The target is PTS cellobiose transporter subunit IIA.

Target sequence: MVDDEKYEVAFEIIACAGDAKSLALMAIEEARNGNFEQAEKNLAEAREQMAKAHDVQNDMLQSEAQGRSVELNIVLIHAEDHLTMAIMSIDFAEEFIELYKQNHK

Starting minibinder: SKKELKKRIKDLANEFQDAFKDLAKDIKKSLEKYVKQIAGLPKDEWLKQYPVLMKAVEKENGKKFAKINKVILELLEAQAELAASN

Predicted complex (target, then binder):
Amino acid sequence: MVDDEKYEVAFEIIACAGDAKSLALMAIEEARNGNFEQAEKNLAEAREQMAKAHDVQNDMLQSEAQGRSVELNIVLIHAEDHLTMAIMSIDFAEEFIELYKQNHK
Amino acid sequence: SKKELKKRIKDLANEFQDAFKDLAKDIKKSLEKYVKQIAGLPKDEWLKQYPVLMKAVEKENGKKFAKINKVILELLEAQAELAASN
């Protein structure tokens, strides 16, 4: 139980980051089809998932800075890679939505 | 010493946060550039470029990706040293 909790931070980051990436791609697809209201909804949900992942990351880092050890491991490095890919996905979705809006007419 | 290790862990956590913020800024600059480059293509080509652009942004910012991974590894090492000192 306690040992299983050492991966909980990484798994939550990966899950939220994965959701953000999927929602960002769905937003791009909706924009390509002209469904801009739905695209913005998907993007807003992607940002919400990203905010959850950031909160988990920040809580981990603040605990380490205060001397309360969160057991870091190699899975956490993988989770941080997922987080950065989610950032990229959201930023691309913002730009692609704008491209499609400007060229929909 | 334990005191020195705890200070090092705190400094590394702050370094990670700074490196992550810097990477996020550079990612945004890189992709704005690449999206402008594909805007001249026909619209049905834009989504096809998505995976290529993702890879290009990752490659262009590879040093900062590597820095984040290095800081995490240093945190893991420092924590292991602290745990062993108990």
């Amino acid at each position: 139980m306690v040992d299983d909790e050492k991966y909980e931070v990484a798994f939550e980051i990966i899950a939220c980051a994965g959701d953000a990436k999927s929602l960002a791609l769905m937003a791009i697809e909706e924009a390509r089809n002209g469904n801009f209201e739905q695209a913005e909804k998907n993007l807003a949900e992607a940002r919400e998932q990203m905010a959850k992942a950031h909160d988990v990351q920040n809580d981990m880092l603040q605990s380490e800075a205060q001397g309360r050890s969160v057991e870091l491991n190699i899975v956490l490095i993988h989770a941080e890679d997922h987080l950065t890919m989610a950032i990229m996905s959201i930023d691309f979705a913002e730009e692609f939505i704008e491209l499609y809006k400007q060229n929909h007419k | 010493s334990k005191k020195e290790l705890k200070k090092r862990i705190k400094d590394l956590a702050n370094e990670f946060q700074d490196a992550f913020k810097d990477l996020a800024k550079d990612i945004k600059k890189s992709l704005e550039k690449y999206v402008k480059q594909i805007a001249g293509l026909p619209k049905d080509e834009w989504l096809k470029q998505y995976p290529v652009l993702m890879k290009a942004v990752e490659k262009e910012n590879g040093k900062k990706f590597a820095k984040i991974n290095k800081v995490i590894l240093e945190l893991l090492e420092a924590q292991a040293e602290l745990a062993a000192s108990n």

All structures and effects described here come from structure prediction, and none has been measured experimentally.

The first round, I38L/W46M, ranks far worse than the starting design, which remains the reference. Ile38, on the binder's first helix, rests against target Phe96, while Trp46, on the second, covers target Leu99, Tyr100 and Asn103. The variant cannot be placed reliably, so there are no new contacts to read. Both replacements are hydrophobic, which suggests that shape matters at one or both sites.

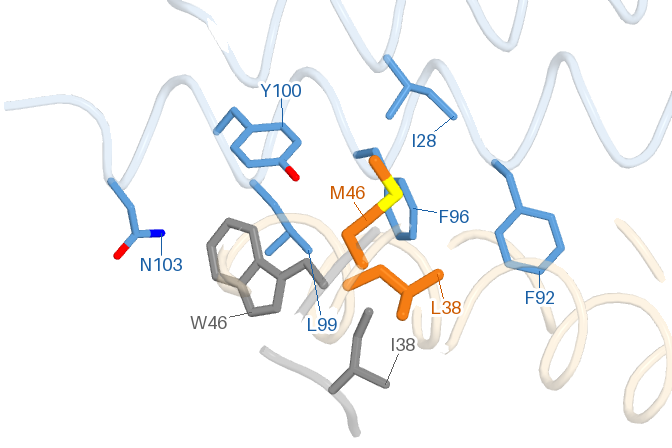
W46M and I38L overlaid on the reference pose, with old side chains gray, new ones orange and target residues, including Phe96, Leu99 and Tyr100, blue. These views use one predicted model apiece and draw its polar contacts as dashes; the description keeps to bonds found in a majority of the models.

For V35L/I38L, the predicted effect is strongly negative. Binder Val35 sits against target Phe92 and Glu95, one helical turn from binder Ile38, and with leucine at both positions no convincing complex emerges. I38L is common to both rounds so far, but it is never tested alone.

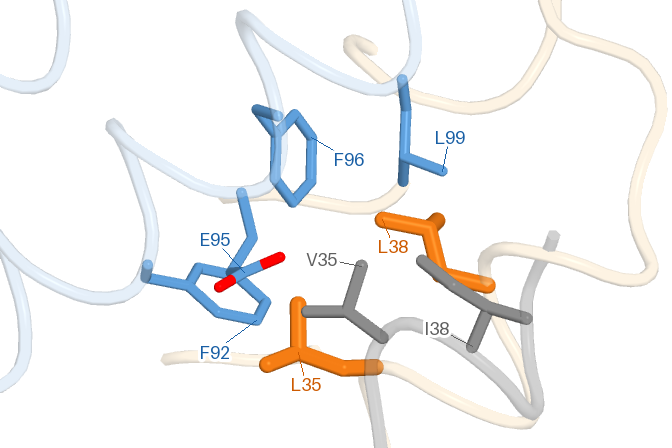
V35L and I38L beside target Phe92, Glu95, Phe96 and Leu99.

A13Y/I27E is predicted to be highly deleterious. In the reference, binder Ala13 only grazes target Leu61, Glu64 and Ala65, whereas Ile27, further along the first helix, leans on target Met88. The variant's placement is uncertain. A carboxylate facing methionine is a plausible cause, though the tyrosine may contribute.

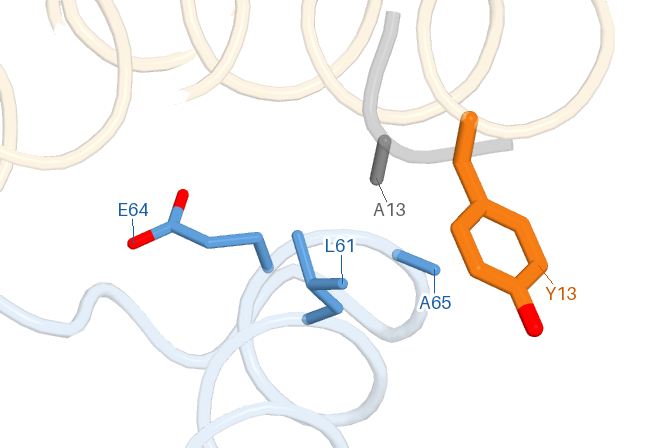
A13Y superposed on the reference pose, near target Leu61, Glu64 and Ala65.

A13F/E32K ranks better and becomes the reference. Phe13 reaches target Asn58, Leu61 and Gln62, covering surface that alanine is too short to engage. Lys32 lies against target Glu95, where the old glutamate put two negative charges close together. Binder Lys28 also gains a salt bridge to target Asp91, while binder Lys10, Phe16 and Gln17 give up some contact. Better packing and relief of repulsion could both help, and this pair does not separate them.

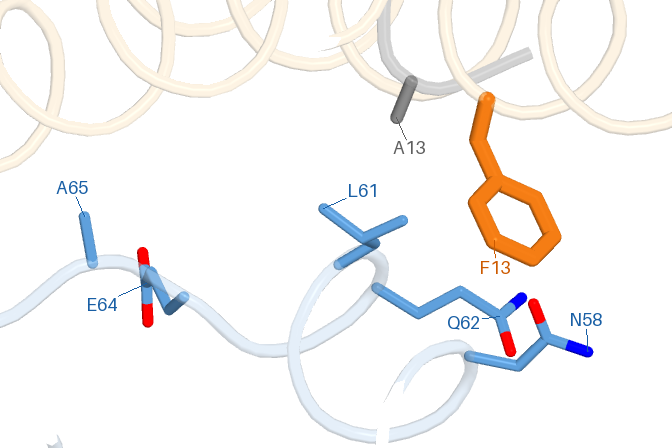
A13F among target Asn58, Leu61, Gln62, Glu64 and Ala65.

F13Y/V57N is predicted to destabilize the complex. Tyr13 stays on target Leu61 and Gln62 and hydrogen-bonds to the latter, but leaves Asn58. On the second helix, Val57 touches target Met88 and Phe92, whereas Asn57 keeps only Met88. Binder Val35 loses Phe92 too. The new hydrogen bond may be poor compensation for thinner hydrophobic cover over that ring.

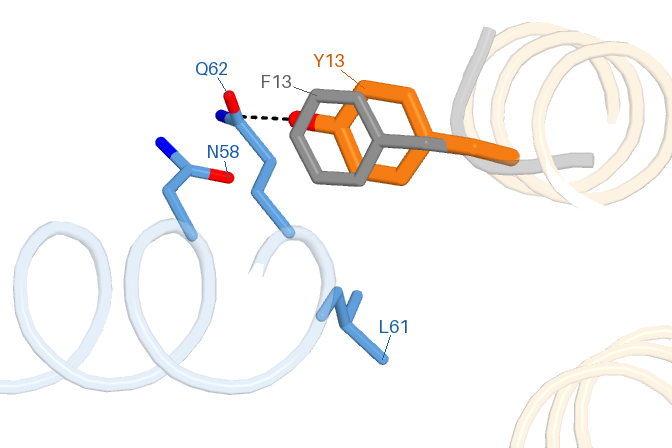
F13Y with target Asn58, Leu61 and Gln62.

Q17Y/V35W ranks far worse. Binder Gln17 hardly reaches target Asn58, but Val35 now nestles among target Phe92, Glu95 and Phe96. No dependable binding mode is found for the variant. I suspect the indole is too large for the valine's site, although the tyrosine cannot be cleared.

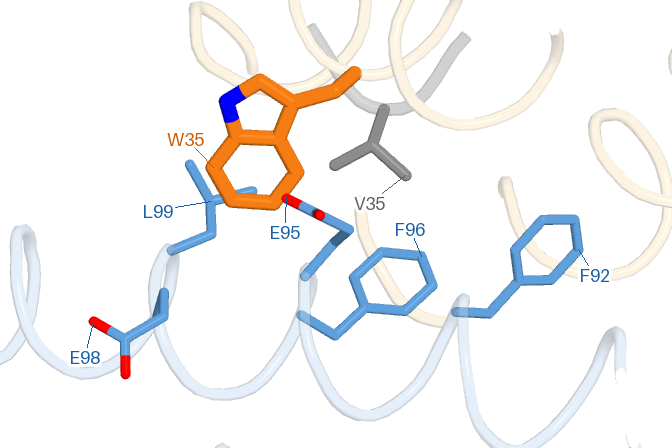
V35W against target Phe92, Glu95, Phe96, Glu98 and Leu99.

L76V/A80L is predicted to be neutral and is not carried forward. Near the end of the second helix, binder Leu76 contacts target Asn73 and Leu76 and makes a backbone hydrogen bond to target Arg68. Valine trades these for target Leu72. Binder Ala80 skims target Ala65 and Arg68, and leucine there finds no lasting partner. This end of the binder seems fairly tolerant.

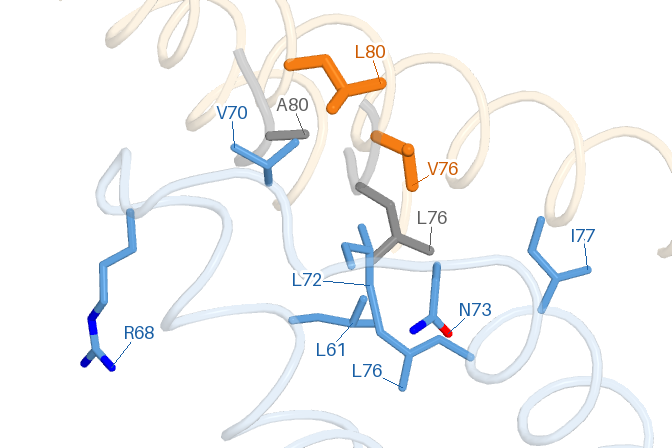
L76V and A80L near target Arg68, Leu72, Asn73 and Leu76.

The single mutation V35N has a strongly negative predicted effect. Valine's seat on target Phe92, Glu95 and Phe96 gives way to a poorly defined complex. Asparagine is similar in size, so the likely problem is a polar amide buried against aromatic rings. Together with the leucine and tryptophan variants, this suggests that position 35 needs to be both compact and hydrophobic.

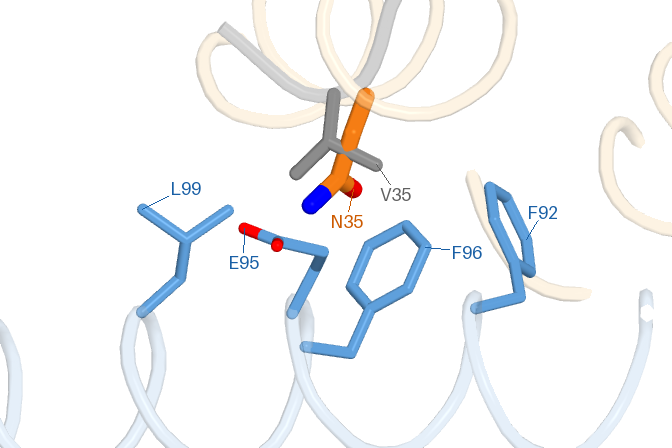
V35N facing target Phe92, Glu95, Phe96 and Leu99.

K32Y/A39W is predicted to destabilize the complex severely. Binder Lys32 lies along target Glu95, and Ala39, at the end of the first helix, just brushes target Leu99. With no trustworthy placement of the variant, the contacts cannot tell us whether the lost charge or the added bulk matters more.

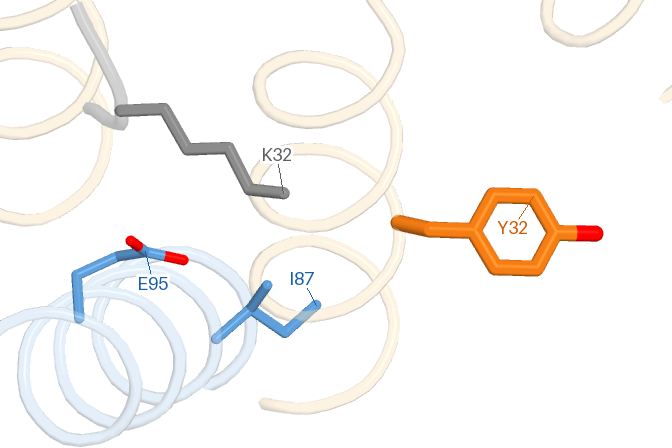
K32Y laid onto the reference pose, with target Ile87 and Glu95.

With W46E/Y50W, the design ranks far worse. Binder Tyr50 fits among target Leu25, Ile28, Phe92 and Phe96 and hydrogen-bonds to Ser89, while Trp46 covers the target's Leu99 and Tyr100. The variant has no well-defined docking. Tryptophan at 50 is larger and lacks the hydroxyl, and glutamate at 46 brings charge to a largely nonpolar patch, so either could be responsible.

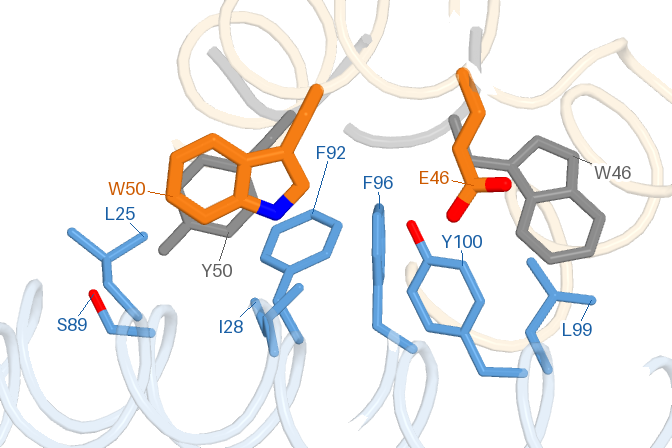
Y50W and W46E on the reference pose, with target Ile28, Ser89, Phe92, Phe96 and Tyr100.

W46F/L47K ranks about level with the reference, which is kept. Phe46 leaves the tryptophan's site for target Ile28, Arg32 and Phe96, and Lys47 loses the leucine's contact with target Arg32. Binder Ala39 gains backbone hydrogen bonds to target Arg32 and Tyr100, but binder Lys28 and Lys43 lose their links to target Asp91 and Asn103, respectively. Gains and losses apparently cancel, so another aromatic residue seems acceptable at 46.

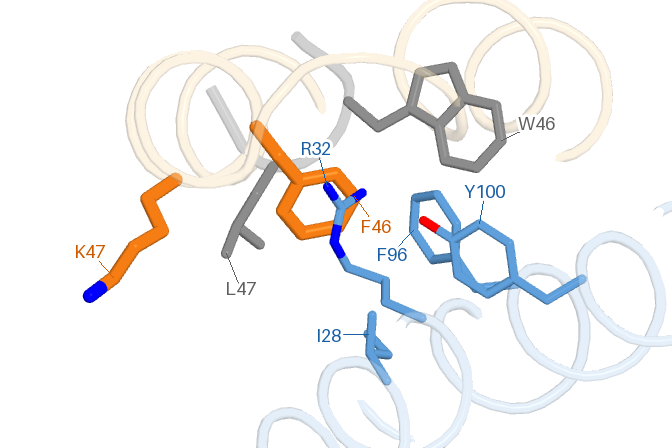
W46F and L47K with target Ile28, Arg32, Phe96 and Tyr100, the old binder superposed on the new pose.

F65I is predicted to be beneficial, and it joins A13F/E32K in the reference. Phe65, on the second helix, contacts target Thr84 and Met88. Isoleucine keeps only Thr84, and binder Glu58 now settles against Met88. The smaller side chain may let the helix sit more comfortably, though the contacts alone do not establish that.

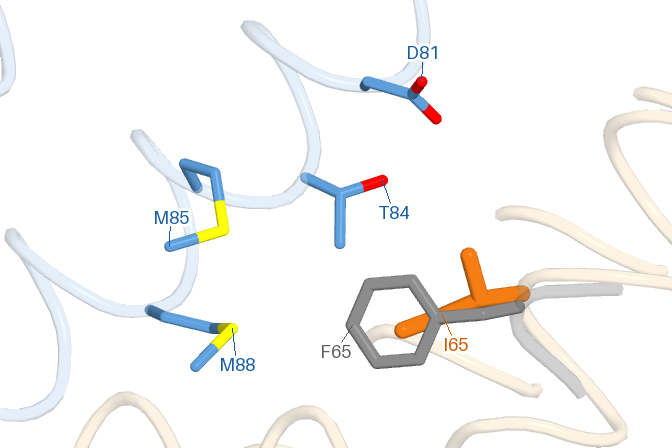
F65I beside target Asp81, Thr84, Met85 and Met88.

The predicted effect of I27W is large and negative. Binder Ile27 lies against target Ile87 and Met88 in the middle of the interface, and with tryptophan the binder is no longer placed with any certainty. An indole probably crowds this site. The earlier glutamate variant is also consistent with a need for a modest aliphatic side chain.

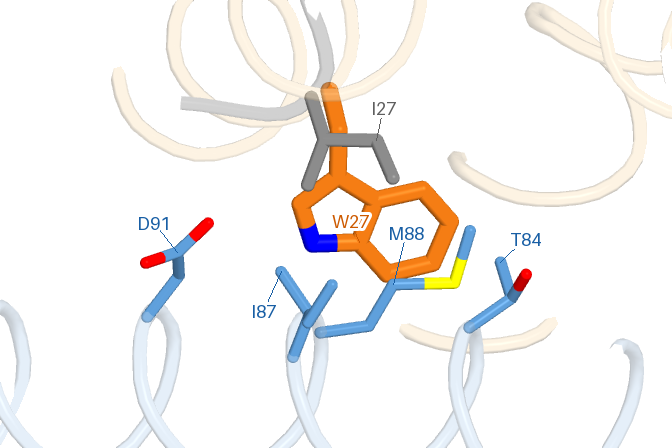
I27W among target Thr84, Ile87, Met88 and Asp91.

A39F ranks worse. Where alanine scarcely meets target Leu99, phenylalanine engages Phe96, Leu99, Tyr100 and Asn103. However, binder Trp46 loses target Leu99, and binder Lys43 loses both target Tyr100 and its hydrogen bond to the Asn103 backbone. The ring appears to displace neighbours from surface they already use well, which might also apply to the earlier A39W.

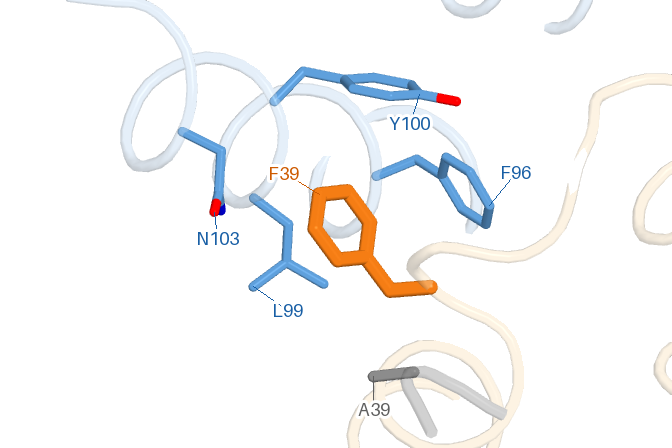
A39F with target Phe96, Leu99, Tyr100 and Asn103, the old binder laid onto the new pose.

Q17Y/L53Y is predicted to be deleterious. Binder Gln17 is at the fringe of target His54 and Asn58, and tyrosine there makes no consistent contact. On the second helix, Leu53 presses against target Phe92, which Tyr53 only grazes. Binder Lys43 and Trp46 also lose the same contacts as with A39F. Looser packing on Phe92 is a reasonable explanation, but neither mutation is isolated.

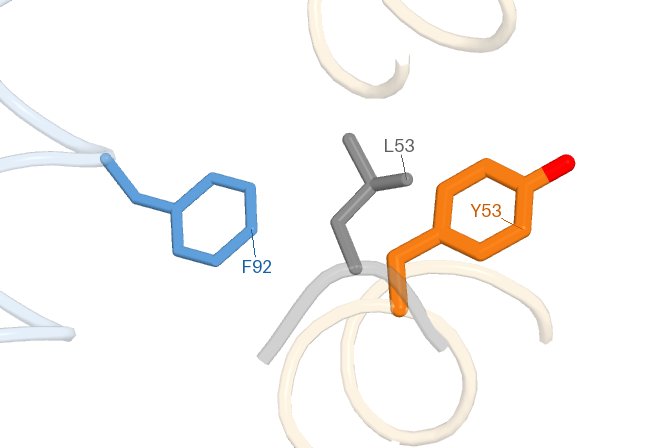
L53Y next to target Phe92.

F20R/L31V ranks far better and becomes the reference. On the first helix, Phe20 lies against target His54 and Ile87, whereas Arg20 hydrogen-bonds to target Gln57. Val31 keeps the leucine's partners, target Asp91, Phe92 and Glu95. Binder Lys32 now forms a salt bridge with Glu95, and binder Glu58 reaches target Met85. Arginine may suit its polar surroundings and valine may allow a closer approach, but the credit belongs to the pair.

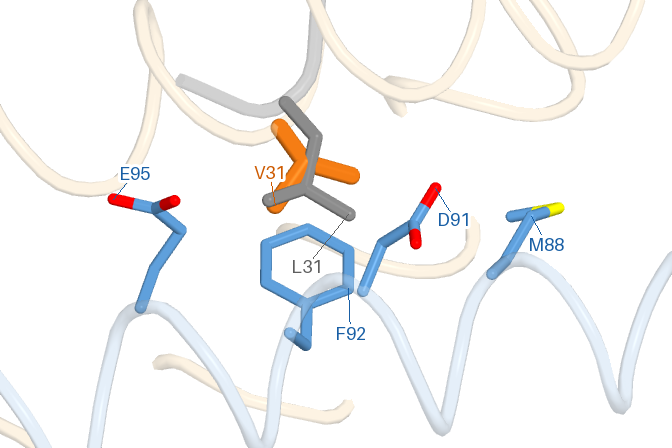
L31V with target Met88, Asp91, Phe92 and Glu95.

The best design overall carries A13F/F20R/L31V/E32K/F65I. It ranks far better than the start, and its interface is predicted with confidence.

Its sequence: SKKELKKRIKDLFNEFQDARKDLAKDIKKSVKKYVKQIAGLPKDEWLKQYPVLMKAVEKENGKKIAKINKVILELLEAQAELAASN

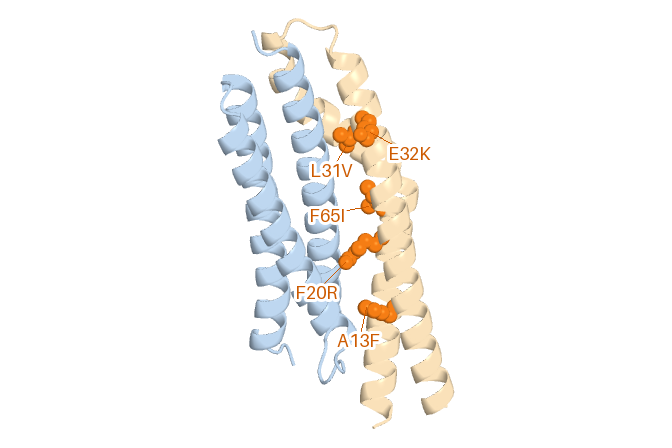
The whole final complex, with the target pale blue, the binder pale orange and side chains that differ from the start as orange spheres.

The predictions favor a closely fitted hydrophobic core over target Met88, Phe92 and Phe96. The binder supplies it with aliphatic Ile27, Val31, Val35 and Ile38 on one helix and Leu53, Met54 and Val57 on the other. Binder Tyr50 adds a ring and a hydrogen bond to target Ser89. Position 46 does best with an aromatic residue, and at 65, over target Thr84, isoleucine is preferred to phenylalanine.

Around this core, the favored binder offers Lys28 and Lys32 to the target's acidic Asp91, Glu94 and Glu95, Phe13 to target Leu61, and Arg20 to target Gln57, although the choices at 13, 20, 31 and 32 rest on paired mutations. The clearest things to avoid are a polar residue at 35 and bulky rings at 27 or 39. Paired variants also caution against acids at 27 or 46, larger residues at 35, and loosening the packing at 53 or 57. Extra contact is not predicted to help when it comes at the expense of well-placed neighbours.